# A nanobody at the helix and strands of a BLUF domain

A tryptophan, sitting on a β-strand beside a helix, is the landmark of this site. The target is a BLUF domain-containing protein, and the binder is a 112-residue nanobody (VHH).

Target sequence: MLIRLTYASRATNGVSSQLIRDILDSSQRNNPAKGLTGMLCCNAEIFLQVLEGPRAAVNELYTRLADDHRHKDLTILDYAEISARRYANWSMGWAGAKQSNRELFLKYSCSDRFDPFSMHAEQIRGLLLELEDNVSAIKPPLID

Starting nanobody: EVQLVESGGGLVQAGGSLRLSCVASGINVKDGLLAWYRQPPGNERDWVATIFYRFEDYADSVKGRFTVSRDNAKNTLYLQMNSLEPEDTATYYCWDEDNKIWGQGTLVTVSS

Structure prediction before any mutation:
């Protein structure tokens, strides 16, 4: 059974390119063997992450993420059984939440700031689709 | 001290091509979250392209015409601009997200 889990969290000490790189390296190393795919969206303070895969694998990863000291305030925004993956080609994709996205944030929320904690699942889904459309990196996932 | 120095701007006819360079010091371009922005005359700075890790991202207005890349040996970020239009006229800046540092900018003028 394939599921998609979407959650938000706050970085404990802020988000740097090194932290993002560490997350991407770990995900691209570990996700293929577990059948996991996904997308990471973030700004300087907030993570928004989508995980797709077998129910057991996604649930297990989320449990481990809950113990990760690098973020806090984990909030599940959406959990669904799915018929098809959206991120099948990405062990973990990445999209930055930039200030140039202000109109996009306002389109899907009450604020022109990136604040997934205040959004419901349909708003989050729309936002992610548009953020994904701005990423032209059709590069295969790294396979260790 | 982190510094970013753009070069390669100039006057070019519509339909032409130009390659901008951004030489970095104080950081490694291979590790950075780096971007190009542009400021048309009398307007705000607009995001153009980002390169990070294995990803490139482009504004809709430049997709298919512009390519961001880097040369780690020269510690340099590039923006290859093809099929230039008068609307591409702007001062182009490179940006380092981690240090919040801009370069000085390089002017690109596209004549019709």
């Amino acid at each position: 059974m394939l599921i998609r889990l979407t959650y938000a969290s706050r970085a404990t000490n802020g988000v740097s390119s090194q932290l993002i790189r560490d997350i991407l390296d770990s995900s691209q190393r570990n996700n293929p063997a577990k059948g996991l795919t996904g997308m990471l969206c973030c700004n300087a303070e907030i993570f928004l992450q989508v995980l797709e895969g077998p129910r057991a694998a996604v649930n297990e990863l989320y449990t481990r993420l809950a113990d990760d000291h690098r973020h806090k305030d984990l909030t599940i925004l959406d959990y669904a059984e799915i018929s098809a993956r959206r991120y099948a080609n990405w062990s973990m994709g990445w999209a930055g939440a930039k200030q140039s996205n202000r109109e996009l944030f306002l389109k899907y929320s009450c604020s022109d700031r990136f604040d997934p904690f205040s959004m419901h699942a349909e708003q989050i889904r729309g936002l992610l689709l548009e953020l994904e459309d701005n990423v032209s990196a059709i590069k295969p996932p790294l396979i260790d | 001290e982190v510094q970013l120095v753009e070069s390669g701007g100039g006057l070019v006819q519509a339909g032409g091509s130009l390659r901008l360079s951004c030489v970095a010091s104080g950081i490694n371009v291979k590790d950075g979250l780096l971007a190009w922005y542009r400021q048309p005359p009398g307007n705000e700075r607009d995001w153009v392209a980002t390169i990070f890790y294995r990803f490139e991202d482009y504004a809709d207005s430049v997709k298919g015409r512009f390519t961001v890349s880097r040369d780690n040996a020269k510690n340099t970020l590039y923006l290859q601009m093809n099929s230039l239009e008068p609307e591409d006229t702007a001062t182009y800046y490179c940006w380092d997200e981690d240090n919040k540092i801009w370069g000085q900018g390089t002017l690109v003028t596209v004549s019709s």

All structures and binding outcomes here come from computational prediction, not measurement. Residues are numbered sequentially along each chain, not by an antibody scheme. Every edit is in the nanobody, and each mutant is built on and compared with the reference, the best design so far.

At the start, the nanobody's CDR2 loop makes most of the contacts, spanning the target's Trp94, the helix from Ser17 to Gln28, and the strand around Val135. CDR1 and CDR3 also touch the helix.

## Along the target's strands

Lys30Trp/Asp57Tyr/Tyr58Leu is predicted to be neutral. In CDR1, Lys30 only grazes the target's Arg21, whereas Trp30 hydrogen-bonds to it through the backbone. In CDR2, Tyr57 gives up the aspartate's salt bridge to target Lys98, keeps the packing on Val135, and adds packing and a backbone hydrogen bond at Trp94. The nanobody's framework Trp47 also reaches Val135, but Leu58 loses the tyrosine's contact with target Ser136. Gains and losses may cancel, and the starting design remains the reference.

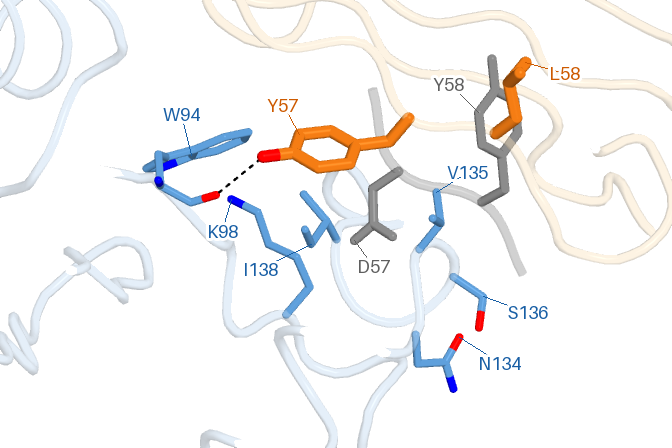
Asp57Tyr/Tyr58Leu near target Trp94, Lys98, Val135 and Ser136, with old side chains in gray, new ones in orange and target residues in blue. These views use one predicted model apiece and draw its polar contacts as dashes; the text goes by what most predictions agree on, which may be fewer bonds.

## Around the target's Ser17 and Arg21

Phe52Trp is a far poorer predicted binder. The original CDR2 phenylalanine packs against target Ser17, Ile20, Arg21 and Trp94, bridging helix and strand. With tryptophan, the model cannot place the nanobody confidently, perhaps because the larger ring does not fit that space.

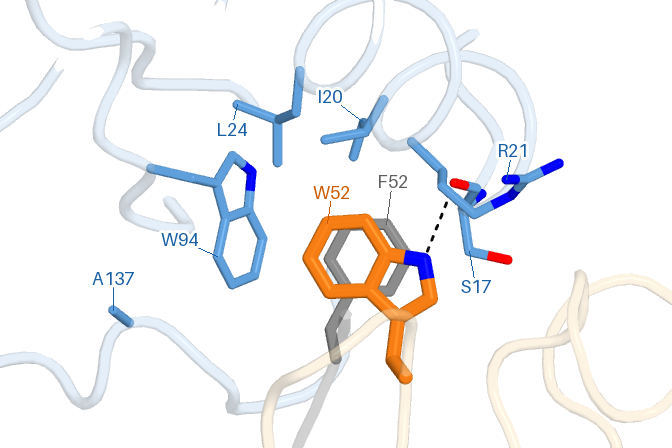
Phe52Trp with target Ser17, Ile20, Arg21 and Trp94.

Asp31Tyr is predicted to be strongly deleterious. Asp31, in CDR1, hydrogen-bonds to target Arg21 through its backbone, and the mutant yields no reliable pose. Tyrosine has the same backbone atoms, so the lost bond alone is an incomplete explanation.

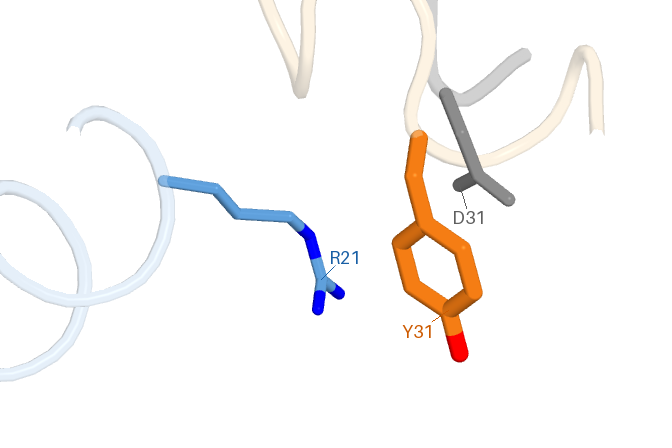
Asp31Tyr beside target Arg21.

Asp31Phe, too, is far inferior by the score. The backbone bond to Arg21 again gives way to an uncertain placement. Since the result is the same without the hydroxyl, an aromatic ring may be awkward here.

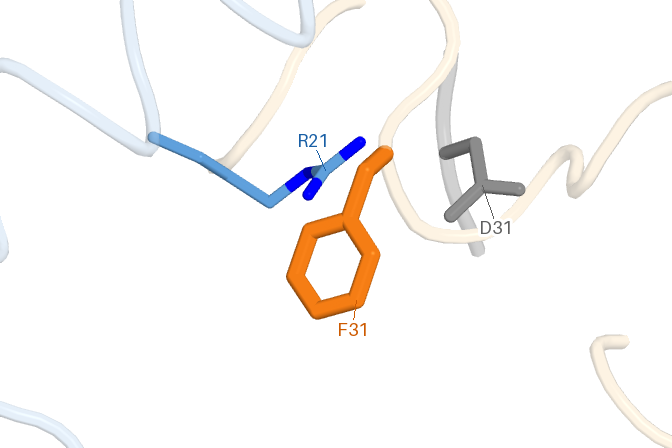
Asp31Phe beside target Arg21.

For Asp98Leu, the predicted effect is severely deleterious. This CDR3 aspartate lies against target Ser17, hydrogen-bonding to both its side chain and its backbone. Leucine's side chain cannot form hydrogen bonds, a plausible reason why no convincing complex emerges.

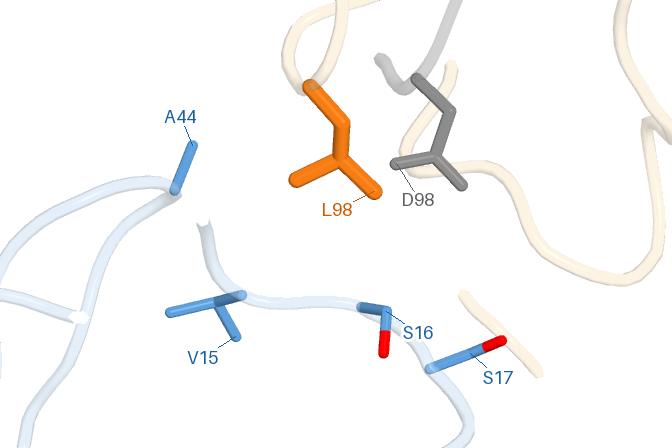
Asp98Leu near target Ser16 and Ser17.

Asp98Ser also gives a much poorer predicted binder, with no dependable pose. Serine is polar, but shorter and uncharged, so the bonds to target Ser17 probably depend on the carboxylate's reach or charge. None of these substitutions is kept.

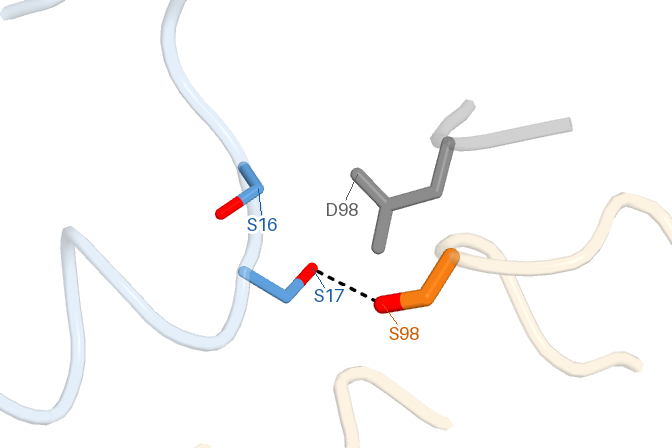
Asp98Ser near target Ser16 and Ser17.

## Across CDR2 and CDR1

Asp57Met is superior by the score and becomes the reference. Aspartate forms a salt bridge with target Lys98 and packs on Val135. Methionine forfeits the bridge but lies across Trp94, Ala95, Asn134 and Val135, suggesting that a longer, flexible side chain suits this surface. The pose also shifts: the nanobody's Leu33 now touches target Ser17, and its framework Lys63 hydrogen-bonds to target Asn134.

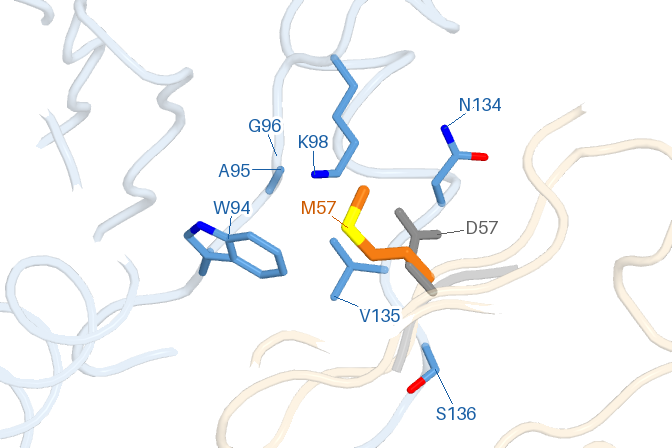
Asp57Met among target Trp94, Ala95, Lys98, Asn134 and Val135.

With Phe52Glu, the design is far inferior by the score. The ring that rests on target Ser17, Ile20, Arg21 and Trp94 is gone, and the modelled placement becomes uncertain. Glutamate could in principle pair with Arg21, but a charged group is probably a poor partner for Ile20 and Trp94.

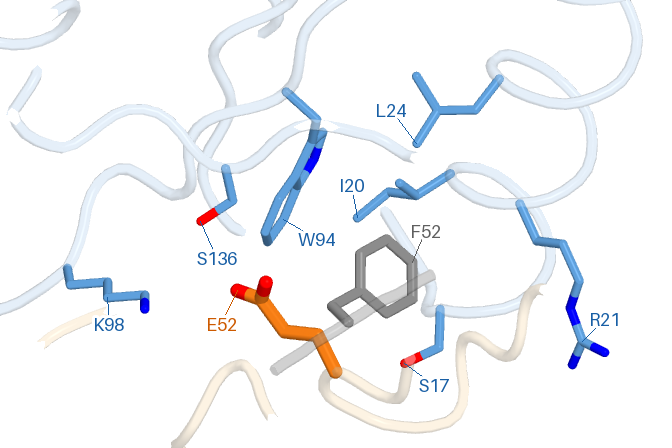
Phe52Glu with target Ser17, Ile20, Arg21 and Trp94.

Arg54Leu is predicted to be highly deleterious. In the reference, this CDR2 arginine simply packs against target Pro141, yet the leucine mutant has no trustworthy pose. So modest a contact does not explain so large a loss, although the position may prefer a long, charged side chain.

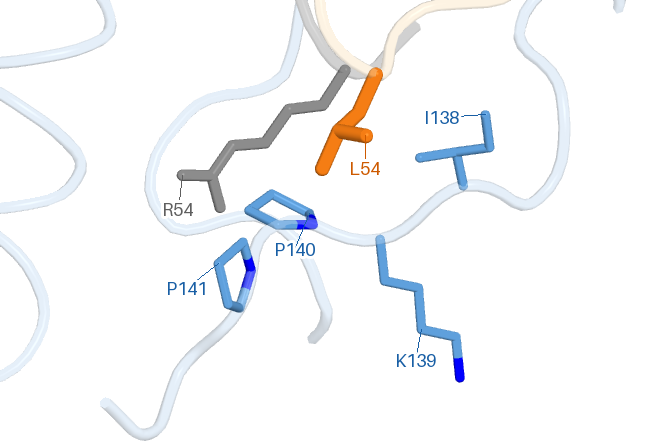
Arg54Leu, laid onto the reference pose, near target Ile138, Lys139, Pro140 and Pro141.

Lys30Glu/Asp31Leu/Arg54Lys makes a better predicted binder, and all three edits pass into the reference. Lys30 has no stable target contact, whereas Glu30 forms a backbone hydrogen bond with target Arg21. Leu31 keeps its own backbone bond to Arg21 and adds packing against it. Lys54 retains a positive charge but leaves Pro141, only brushing target Ile138 and Lys139, and the nanobody's Leu33 loses touch with Ser17.

Closer engagement of Arg21 may account for the gain, but no single edit can be credited. The result does show that position 31 can do without an acid, which supports ring shape or bulk as the earlier problem.

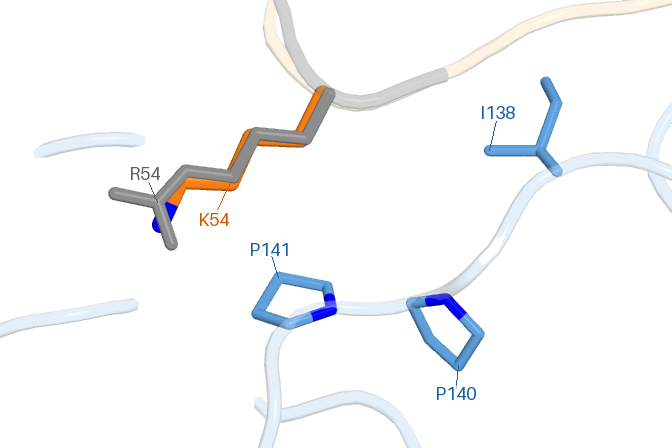
Arg54Lys near target Ile138, Pro140 and Pro141.

## The helix face and the neighboring strands

Tyr53Phe is a much poorer predicted binder. Both rings at this CDR2 position pack along target Arg21, Leu24, Asp25 and Gln28, but only tyrosine hydrogen-bonds to the side chain and backbone of Asp25. The edit removes just the hydroxyl, which points to that group as an important anchor.

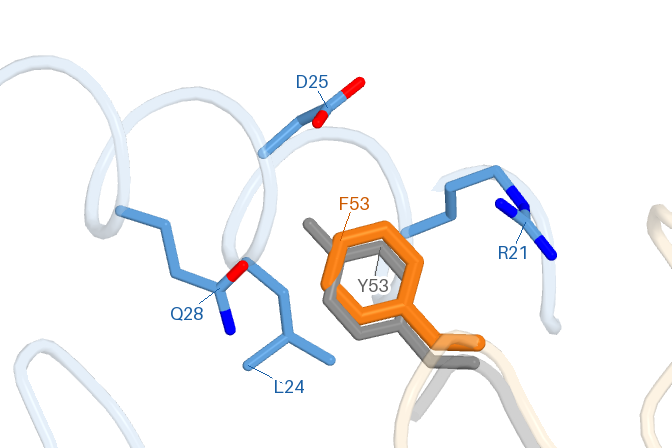
Tyr53Phe against target Arg21, Leu24, Asp25 and Gln28.

Leu31Asp/Glu56Ile/Met57Glu comes out far inferior by the score. The nanobody shifts to a different pose, with position 31 leaving target Arg21 for Lys98, Gln99 and Ser100. In CDR2, Ile56 loses the glutamate's packing on target Ile138. Position 57 moves from the surface around Trp94 to the helix, where Glu57 hydrogen-bonds to Ser17 and the Gln18 backbone and forms a salt bridge with Arg21. These new bonds evidently do not make up for the old arrangement, and the responsible edit cannot be identified from this mutant.

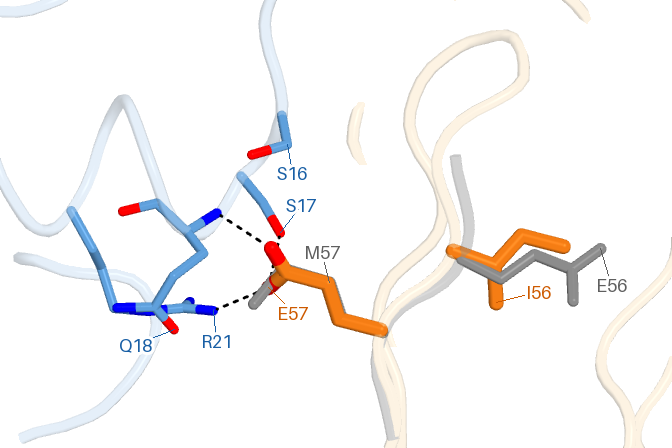
Glu56Ile/Met57Glu, with the old binder laid onto the new pose, near target Ser16, Ser17, Gln18 and Arg21.

Phe52Asn is predicted to be strongly deleterious, and its pose is unresolved. A small amide probably cannot replace the ring's packing on target Ser17, Ile20, Arg21 and Trp94. Larger, charged and small polar replacements all fare badly, suggesting that both size and nonpolar character matter.

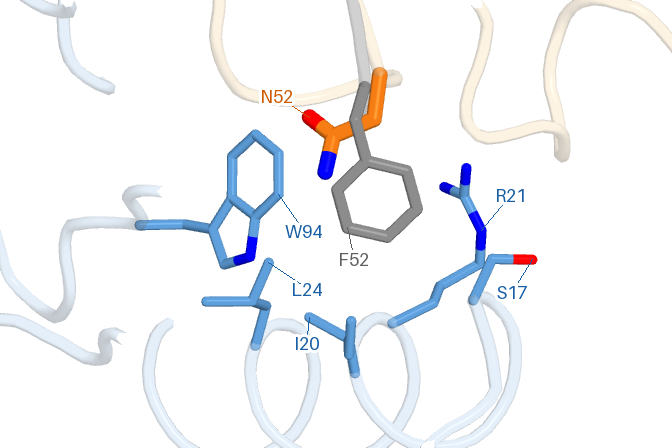
Phe52Asn, laid onto the reference pose, with target Ser17, Ile20, Arg21 and Trp94.

By the score, Tyr53Ile is far inferior. Isoleucine offers neither a flat ring to lay along the target helix nor a hydroxyl for Asp25, which may be why the model finds no convincing placement.

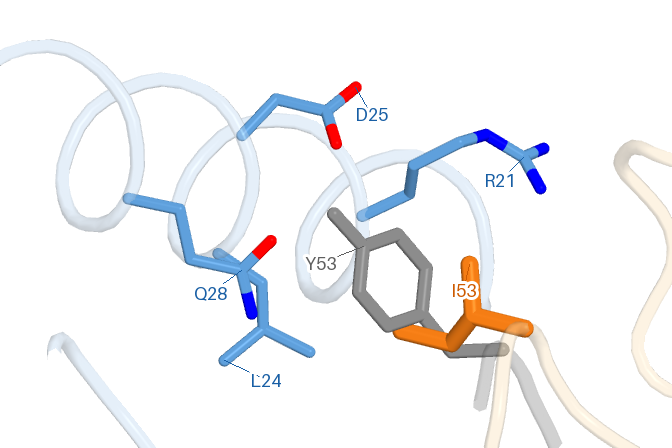
Tyr53Ile near target Arg21, Leu24, Asp25 and Gln28.

Tyr53Trp likewise makes a far poorer predicted binder. The indole still packs on target Arg21, Leu24, Asp25 and Gln28, but its NH does not reproduce the hydrogen bonding to Asp25. The nanobody's Lys63 also loses its packing on target Asn134. As with phenylalanine, covering the helix appears insufficient without the hydroxyl.

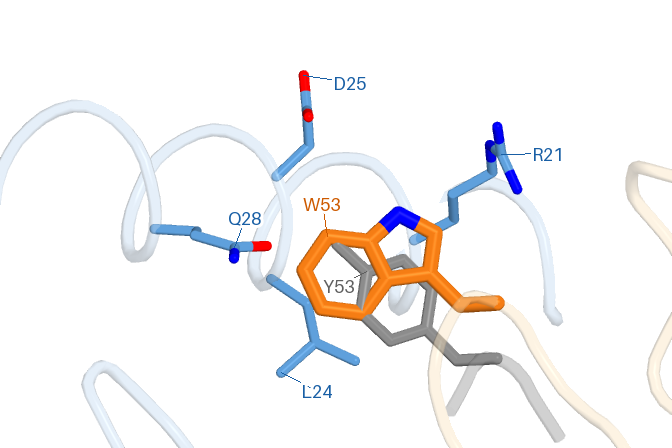
Tyr53Trp against target Arg21, Leu24, Asp25 and Gln28.

Met57Glu on its own is predicted to be beneficial and is carried forward. Glutamate loses methionine's contact with target Ala95 but keeps the packing on Trp94, Asn134 and Val135. It also hydrogen-bonds to the Gly96 backbone and restores the salt bridge to Lys98. One methylene longer than the original aspartate, it seems to combine reach with a useful charge. The poor showing of Leu31Asp/Glu56Ile/Met57Glu therefore probably stems from the other edits or from the combination.

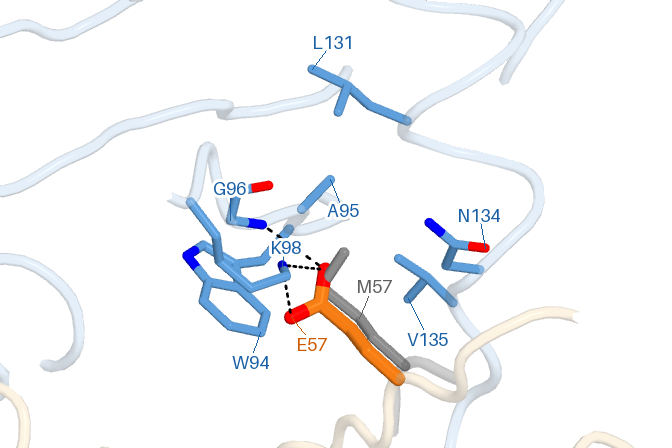
Met57Glu among target Trp94, Gly96, Lys98, Asn134 and Val135.

## What this target wants

The best design overall carries Lys30Glu/Asp31Leu/Arg54Lys/Asp57Glu. It is a far better predicted binder than the starting nanobody, and its interface is modelled with confidence.

Final nanobody: EVQLVESGGGLVQAGGSLRLSCVASGINVELGLLAWYRQPPGNERDWVATIFYKFEEYADSVKGRFTVSRDNAKNTLYLQMNSLEPEDTATYYCWDEDNKIWGQGTLVTVSS

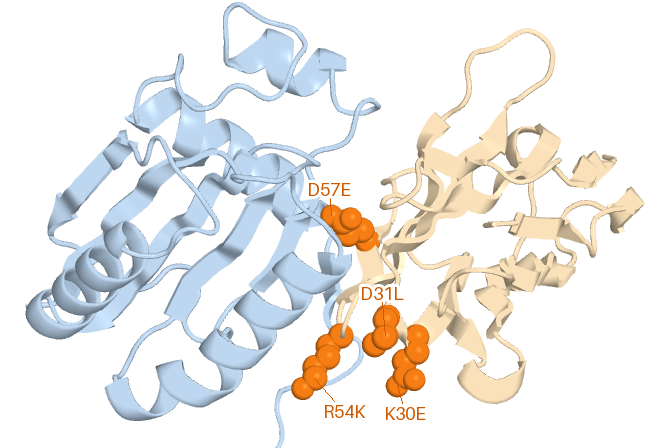
The whole final complex, with the target in pale blue, the nanobody in pale orange and side chains that differ from the start as orange spheres.

On the helix, the predictions favor keeping three nanobody residues: Phe52 between target Ile20 and Trp94, Tyr53 with its hydroxyl on target Asp25, and Asp98 bonded to target Ser17. Every replacement tried at these positions, even a conservative one, is predicted to be strongly deleterious.

On the strands, they favor a long, flexible side chain at nanobody position 57, ideally glutamate, which packs on target Trp94 and Val135 while reaching Lys98. In the final model, the backbones of nanobody Lys54, Glu56 and Tyr58 also pair with those of target Ile138, Ser136 and Asn134, respectively, an arrangement probably worth preserving.

Near the edges, the predictions favor Glu30 and Leu31 by the target's Arg21 together with Lys54, though only as a set. They argue against aromatic rings at position 31, leucine in place of the basic residue at 54, and trading the established pose for new polar contacts elsewhere.